Scientist: The target is a DUF4142 domain-containing protein from Myxococcaceae.

Target sequence: MSKANWKTRAVTAAVMTGLMGFSAHANDEEKQQKHEMKQGKAVGEAAAKRVQYVGKLAVFNNRQIKLARLAEQQATDPQVKQFATRLREDHENSQSQLRTWAQAQKLQISALSDSNVTSEDQTGTGGSGVQQGYQEKMKGTGEKLGKAIDQSNEEITKLQEKEGPEFDKAFLTRIAEDQKKGKEVLKEGRKEYKNDATFLALLSDTERVVSGNETQAKELEKQMKKK

Starting binder sequence: SKKDIKEVASVMQEFLDDMTSYLEKNASKKSEKELKKALDEEKKEFDKYLEDALKTGKITEGQAKFYKIPFYFNQFILFYLYT

Predicted complex (target, then binder):
């Protein structure tokens, strides 16, 4: 927790972007400002969508890891324990890849700041189209994701209360459902981010793993029914 | 100004980088409760930075609210990426 005294220090990267030309016509300047606002809103919305998607993936992996850890401790069938270990390792690896990618992207904060100075609103509302698009798109996201996490934790607690074959079966059912839903989320992301080769490769690798996990959970579920 | 706005964004990134470094070092060694407490303390320090930026005229009140949204959400993502 000890940090350098960053209250008095700032690192400034002075990058001048935008139009340096000066139009003599007020109408032309107004039309250019409206065009930049619309383009900025699209940039802000795209940035928000990306951060929301990364958050969704991070929470998904975290949930699978927690469920897997619980089953490593509590499952009674050795094949279920072994599957739980593979599930945990798969999602820890996916989470690690996501961390590395997210760090390389710096989560796009600097892009937001670079865009917000060209048509800045002086009323204190955040002013630029990028800021408006991002803010509007992000509205309610933290609350919705927080509720999803609370629900997930409650489900994990209820699963933990089960014992023996009942636990094993409930765990496998939950994992099969989660991996199926995760596969759909990953397919959506591959479509949305098809132009980002590094992210697309990450999503494709995770989808392959998730598909395998779904299949194995369903197979073990069938075996539990024969017992 | 444009210079002030870029400075605030740079400081935000430094806070997030510091939180990332903290999590890399400590996520395997400390409980989720301890990790969350540490990140909450960083959030408080960022809030203080924004208050100072408001008082000194570097940013408007609307800009301060705007920077909180991406900062808090990135902090949230960082926590779950490491736990």
């Amino acid at each position: 927790m000890s940090k350098a005294n960053w209250k008095t220090r700032a690192v400034t990267a002075a990058v001048m972007t935008g139009l340096m030309g000066f139009s003599a016509h007020a109408n032309d300047e107004e039309k250019q400002q409206k065009h930049e606002m619309k383009q900025g809103k699209a940039v802000g919305e795209a940035a928000a969508k990306r951060v929301q998607y990364v958050g969704k993936l991070a929470v998904f992996n975290n949930r699978q890891i927690k469920l897997a850890r619980l089953a490593e401790q509590q499952a009674t069938d050795p094949q279920v324990k072994q599957f739980a270990t593979r599930l945990r390792e798969d999602h820890e690896n996916s989470q690690s890849q996501l961390r590395t990618w997210a760090q390389a992207q710096k989560l796009q904060i600097s892009a937001l700041s670079d865009s917000n100075v060209t048509s800045e609103d002086q009323t204190g509302t955040g002013g630029s189209g990028v800021q408006q698009g991002y803010q509007e798109k992000m509205k309610g996201t933290g609350e919705k994701l927080g509720k999803a996490i609370d629900q997930s934790n409650e489900e994990i607690t209820k699963l933990q209360e089960k014992e023996g074959p009942e636990f094993d079966k409930a765990f496998l059912t939950r994992i099969a459902e989660d991996q199926k839903k995760g596969k759909e989320v990953l397919k959506e992301g591959r479509k949305e981010y098809k132009n980002d080769a590094t992210f697309l490769a990450l999503l494709s690798d995770t989808e392959r793993v998730v598909s395998g996990n779904e299949t194995q959970a369903k197979e073990l579920e069938k075996q539990m029914k024969k017992k | 100004s444009k210079k002030d706005i870029k400075e605030v964004a740079s400081v935000m990134q430094e806070f997030l980088d510091d939180m990332t470094s903290y999590l890399e070092k400590n996520a395997s060694k400390k409980s989720e409760k301890e990790l969350k407490k540490a990140l909450d303390e960083e959030k408080k320090e960022f809030d203080k930075y924004l208050e100072d930026a408001l008082k000194t005229g570097k940013i408007t009140e609307g800009q301060a609210k705007f920077y909180k949204i991406p900062f808090y959400f990135n902090q949230f993502i960082l926590f779950y990426l490491y736990t």

None of these binders has been made or tested, so every structure and every effect on binding is a prediction.

Our reference, the best design so far, is the starting binder. The first mutant changes Y to F at position 67, in the binder's third helix, where the tyrosine hydrogen-bonds to target N116. Is that likely to strengthen binding?

Colleague: No, it is probably neutral, and the reference stays. Phenylalanine lacks the hydroxyl, so the hydrogen bond goes, and F67 finds no steady partner on the target. That bond apparently contributes little.

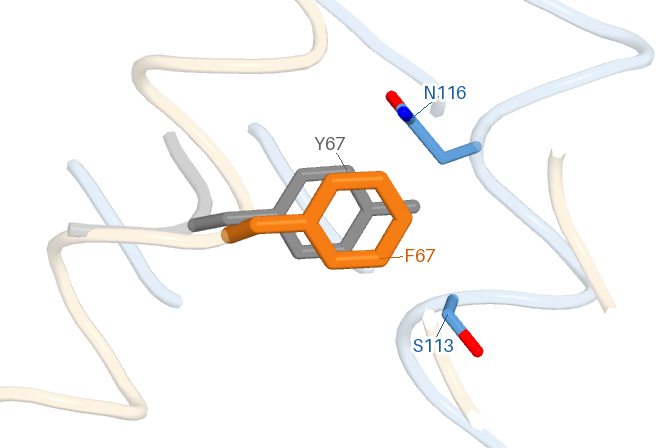
Y to F at binder position 67 near target S113 and N116, with the old side chain gray, the new one orange and the target's residues blue. Only one of the repeated predictions is pictured each time, with dashes for its possible hydrogen bonds; some don't hold up in repeat predictions, and the text doesn't count them.

Scientist: Take Q to E at position 13, N to Y at position 74 and I to W at position 77 together. In the first helix, Q13 rests against target K106. In the third, N74 grazes target L107 and I109, and I77 lies on target V51 and G55. True or false: this mutant would favor binding.

Colleague: False; it is predicted to disfavor binding heavily, so we keep the reference. No reliable bound arrangement emerges, which leaves no new contacts to read. Tryptophan may be too bulky for a spot so close to the target helix at G55, but any of the replacements could be responsible.

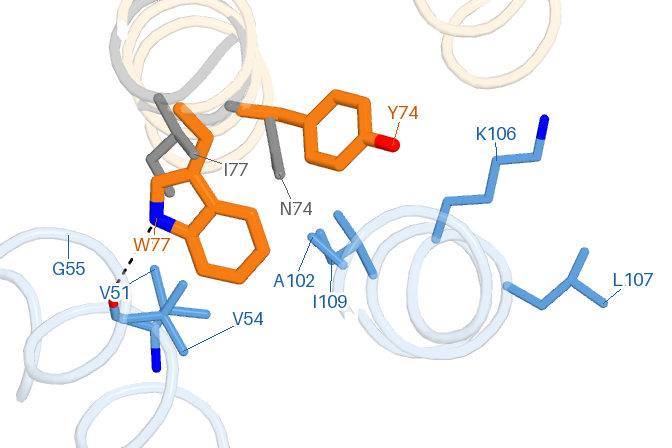
I to W at position 77 and N to Y at position 74, with target V51, V54, G55, L107 and I109.

Scientist: Near the end of the third helix, binder Y80 sits against target A58, V59, N62 and I149, and its backbone hydrogen-bonds to target Q95. Does Y to L at position 80 undermine what the reference does well?

Colleague: Yes, predicted binding is weaker, and the tyrosine stays. L80 keeps the same partners and the backbone bond, but binder F73, F76 and I77 lose touch with target Q52, V59 and V51, respectively. The broad ring may seat this whole stretch of helix in a way that the smaller leucine cannot.

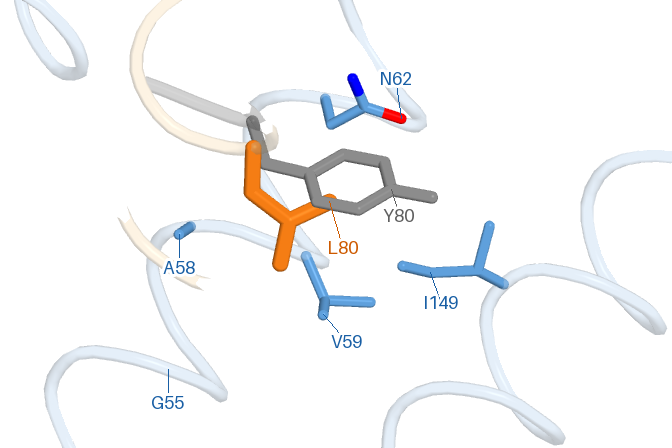
Y to L at position 80, among target G55, A58, V59, N62 and I149.

Scientist: In the first helix, binder M12 leans on target I109. Is M to A at position 12 likely to strengthen binding?

Colleague: Yes, likely, and this mutant becomes the reference. A12 still reaches I109. Binder I5 lets go of target V117, while in the third helix K65, F66 and P70 pick up target Q135, Q132 and L112, respectively. Perhaps the long methionine takes up room that the third helix needs to settle against the target.

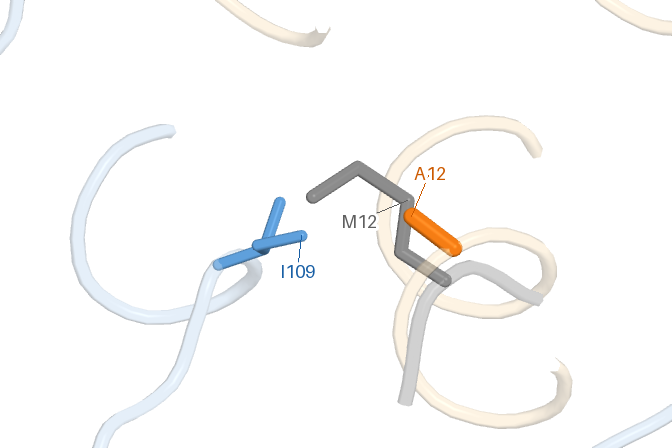
M to A at position 12, beside target I109.

Scientist: Farther along the first helix, binder E24 hydrogen-bonds to target Q103. True or false: E to D at position 24 would favor binding relative to the new reference.

Colleague: False; predicted binding is about the same, so E24 stays. Aspartate keeps the charge but is one carbon shorter, and it only brushes Q103. Binder F66 also loses target G126, G127 and Q132. None of these contacts seems essential.

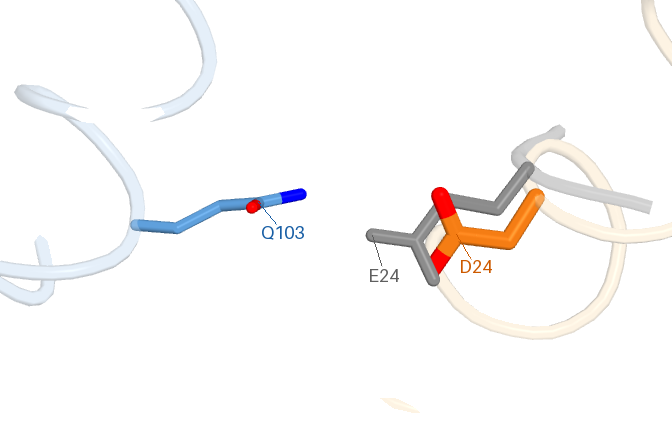
E to D at position 24, beside target Q103.

Scientist: In this reference, binder Y67 lies against target I109 and S113. Does Y to R at position 67 undermine the interface?

Colleague: Yes, severely, according to the prediction, and we keep the tyrosine. R67 only skims target S113 and V117. The binder shifts, and its A12, Q13 and F66 lose target I109, Q108 and G126, respectively. Since phenylalanine is tolerated in the starting design, the position probably suits an uncharged ring better than a flexible, charged chain beside the hydrophobic I109.

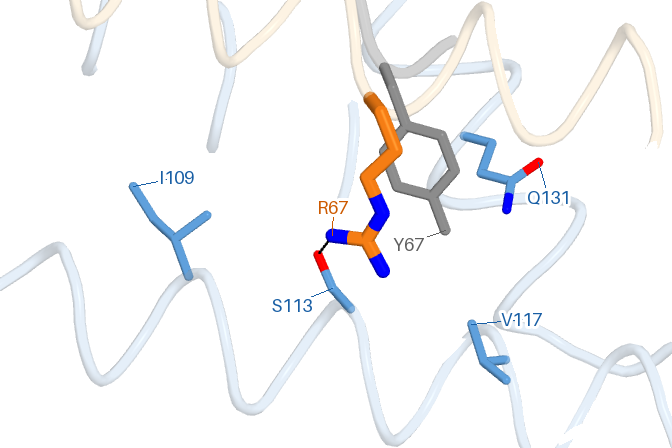
Y to R at position 67, with target I109, S113, V117 and Q131.

Scientist: The next mutant alters the first helix, with A to F at position 9, Q to S at position 13 and E to L at position 14. Binder A9 is in faint contact with target I109, S110 and S113. Q13 packs against and hydrogen-bonds to target Q108, and E14 has no regular partner. Is this likely to strengthen binding?

Colleague: No, it probably weakens it a great deal, and the reference stands. F9 presses on target I109, L112 and S113, S13 loses contact, and L14 meets target T12, A13 and M16. The binder moves, gaining other contacts near the target's N-terminus, while its K65, F66 and I69 lose target Q135, Q132 and Y134. The added hydrophobic bulk may draw the third helix out of place, though the replacements cannot be judged separately.

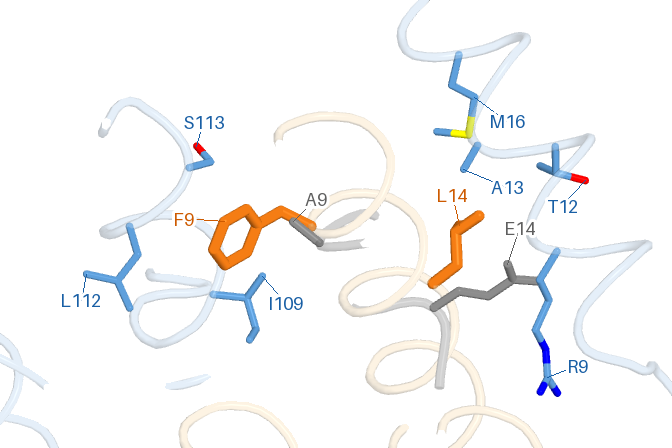
A to F at position 9 and E to L at position 14, with target T12, A13, M16, I109, L112 and S113.

Scientist: Now consider V to A at position 11, Y to I at position 22 and K to Y at position 65. Binder V11 and Y22, in the first helix, make no lasting target contact, while K65 rests on target Q135. True or false: these would favor binding.

Colleague: False; they are expected to disfavor it strongly, and none is kept. The mutant has no dependable placement on the target, so contacts cannot explain the result. V11 and Y22 might support the binder's own fold, or tyrosine might fit poorly at position 65.

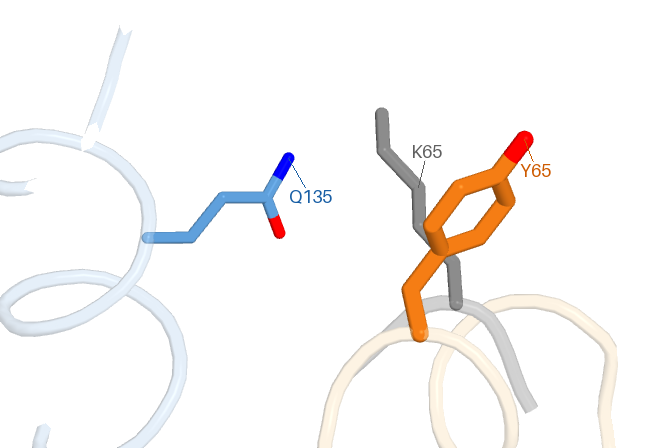
K to Y at position 65 near target Q135, with the mutant laid onto the reference's pose.

Scientist: What about L to V at position 39, E to Q at position 45 and I to M at position 69? Binder L39 and E45, in the second helix, have no steady target partners, and I69 sits on target Y134, Q135 and M138. Does this mutant undermine the reference?

Colleague: Yes, it is predicted to bind less well, so the reference holds. V39 stays clear of the target, Q45 grazes target W6, and M69 keeps the isoleucine's partners. Nearby, binder K65 loses target Q135, and F66 loses target G126 and G127. Flexible methionine may brace this region less well, or valine, a poorer helix former than leucine, may unsettle the second helix. This mutant cannot distinguish the two.

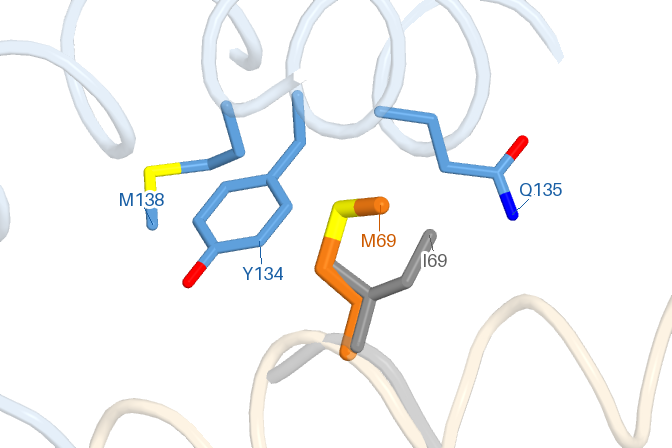
I to M at position 69, with target Y134, Q135 and M138.

Scientist: Binder P70, within the third helix, contacts target I109, L112 and Y134. Is P to A at position 70 likely to strengthen binding?

Colleague: Yes, likely, and it joins A12 in a new reference. A70 keeps I109 and Y134 as the binder repositions. Binder K2 gains target V117, T60 hydrogen-bonds to the backbone of target G126, and Q63 hydrogen-bonds to target E120, while F66 gives up target G126, G127 and Q132. Proline cannot donate a helical backbone hydrogen bond, so replacing it plausibly makes the helix more regular.

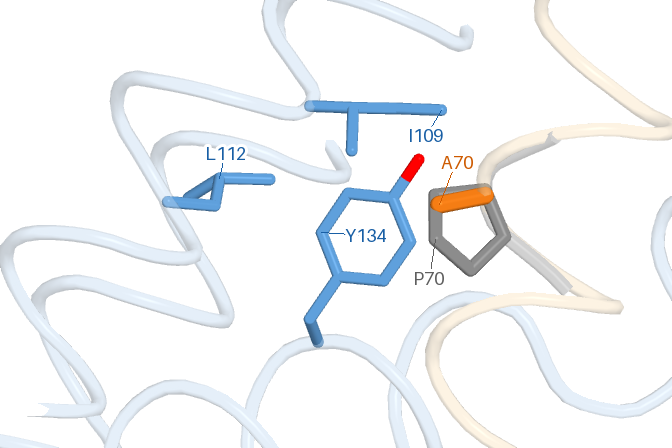
P to A at position 70, with target I109, L112 and Y134.

Scientist: Binder N74 now rests on target L107. True or false: N to L at position 74 would favor binding.

Colleague: False; binding would be essentially unaffected in the model, and N74 stays. Leucine reaches both L107 and I109 on the target, a sensible hydrophobic match, and the first helix gains contacts. But binder T60 and Q63 lose their hydrogen bonds to target G126 and E120, so gains and losses may cancel.

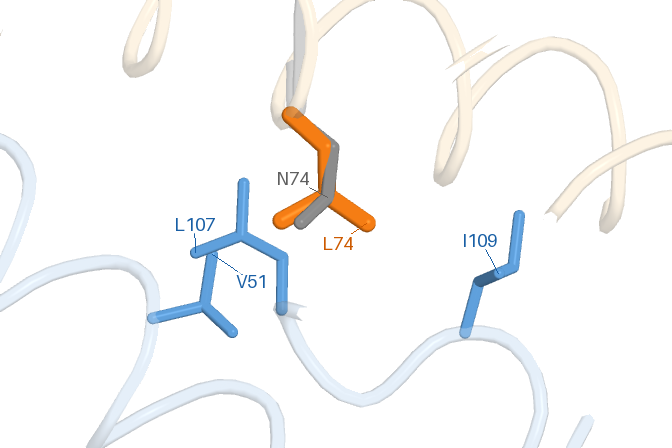
N to L at position 74 near target V51, L107 and I109, with the old binder laid onto the new pose.

Scientist: Does A to M at position 70, where the binder's alanine touches target I109 and Y134, undermine the reference?

Colleague: No, it is predicted to keep pace, and we stay with alanine. M70 holds on to Y134 and trades I109 for target L112. There seems to be room for a longer side chain, but hydrophobic bulk alone brings no benefit.

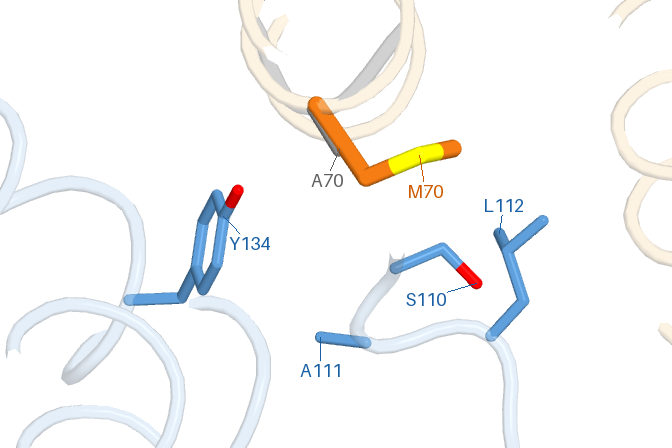
A to M at position 70 near target S110, A111, L112 and Y134, with the old binder laid onto the new pose.

Scientist: At the end of the third helix, binder Y82 lies against target R99 and hydrogen-bonds to target Q103. Is Y to K at position 82 likely to strengthen binding?

Colleague: No, it probably weakens it sharply, so Y82 remains. K82 still touches R99, but it sets one positive charge beside another and loses the bond to Q103. Binder T83 also loses its hydrogen bonds to target N62, and A12 leaves target I109. An aromatic ring pairs well with arginine, whereas repulsion likely loosens the binder's tail.

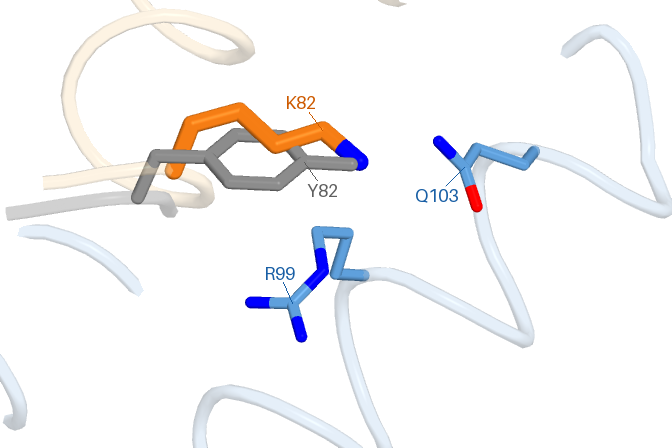
Y to K at position 82, with target R99 and Q103.

Scientist: Take F to L at position 66, A to E at position 70 and F to L at position 73, all in the third helix. Binder F66 covers target L112, Q131, Y134 and Q135, and A70 touches target I109 and Y134. F73 nestles among target V51, Q52, M138, T141 and L145. True or false: this would favor binding.

Colleague: False; the predicted loss is large, and the reference is unchanged. L66 keeps only L112, L73 keeps only M138 and T141, and E70 makes just glancing contacts. The binder shifts and loses its links to target V117, E120 and G126. Leucines probably cannot fill the space the rings occupy, but the new negative charge may share the blame.

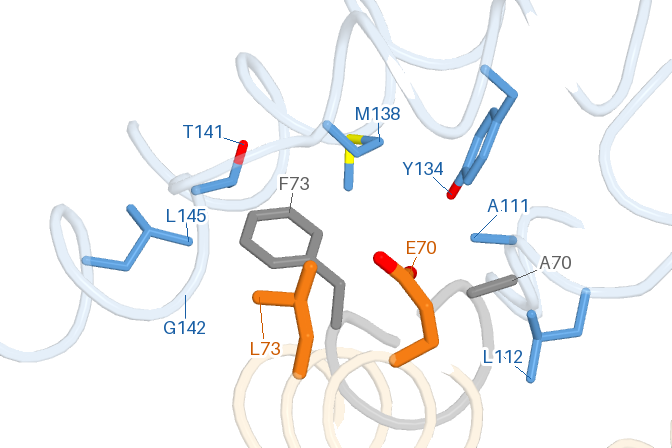
F to L at position 73 and A to E at position 70, with target L112, Y134, M138, T141 and L145.

Scientist: In the same helix, consider G to L at position 62, Q to N at position 63 and A to K at position 70. Binder G62 brushes target G126 and Q135, Q63 hydrogen-bonds to target E120, and A70 contacts target I109 and Y134. Does this undermine the reference?

Colleague: No, it is predicted to build on it, and all three replacements are kept. L62 lies against target S128, Q131 and Q132, with a backbone hydrogen bond to target Q135. N63 hydrogen-bonds to target Q131 through both backbone and side chain, and K70 retains I109 and Y134. As the binder shifts, its I69 gains target Y134 and L81 gains target Q95, while K2, T60 and F66 release target V117, G126 and L112. The start of the helix appears better anchored, though no single replacement can take the credit.

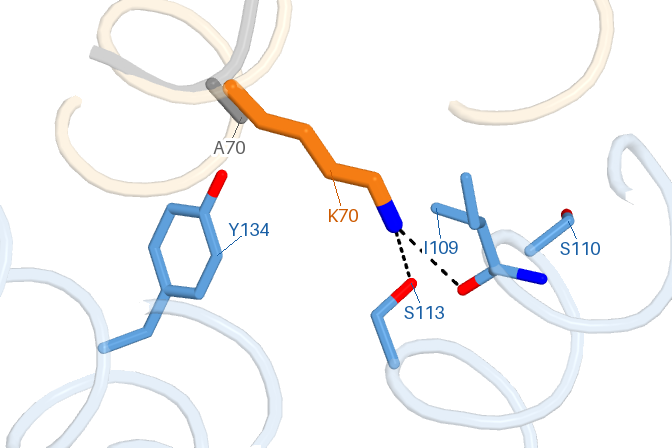
A to K at position 70, with target I109, S110, S113 and Y134.

Scientist: Which design comes out best overall?

Colleague: That last mutant, which is predicted to bind far better than the start and has a confidently modelled interface. It differs from the starting binder in A12, L62, N63 and K70.

Final binder sequence: SKKDIKEVASVAQEFLDDMTSYLEKNASKKSEKELKKALDEEKKEFDKYLEDALKTGKITELNAKFYKIKFYFNQFILFYLYT

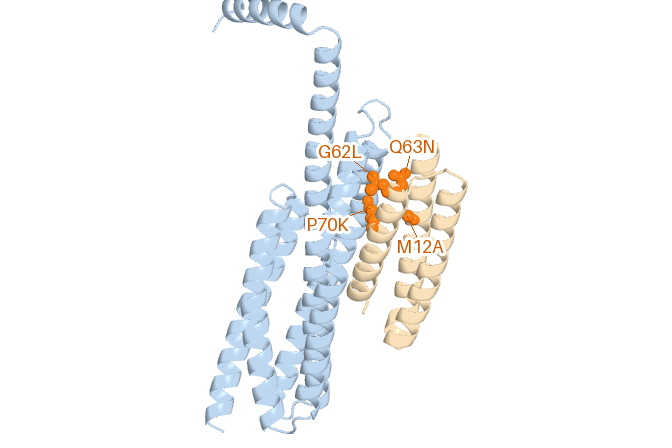
The whole final complex, with the target pale blue, the binder pale orange and the side chains that differ from the start as orange spheres.

Scientist: So what does this target want from a binder?

Colleague: The predictions favor an interface carried by the binder's third helix. At its start, L62 and the hydrogen-bonding N63 meet the target around Q131, and F66 and I69 cover target Y134 and Q135. Next come hydrophobic side chains: F73 between target V51 and M138, F76 on V59, L145 and I149, and I77 against G55. At the far end, the predictions favor tyrosines at positions 80 and 82, with L81 against target L98 and R99 and T83 hydrogen-bonding to target N62. Outside that helix, binder E32 forms a salt bridge with target K66.

They also favor a small residue at binder position 12 and an uncharged ring at 67. At 70, alanine, methionine and, alongside L62 and N63, lysine all serve. They argue against proline at 70, arginine at 67, leucine at 80 and a positive charge beside target R99. Shrinking F66 and F73, enlarging I77 and adding hydrophobic bulk to the first helix also look risky, although that evidence comes only from combined replacements.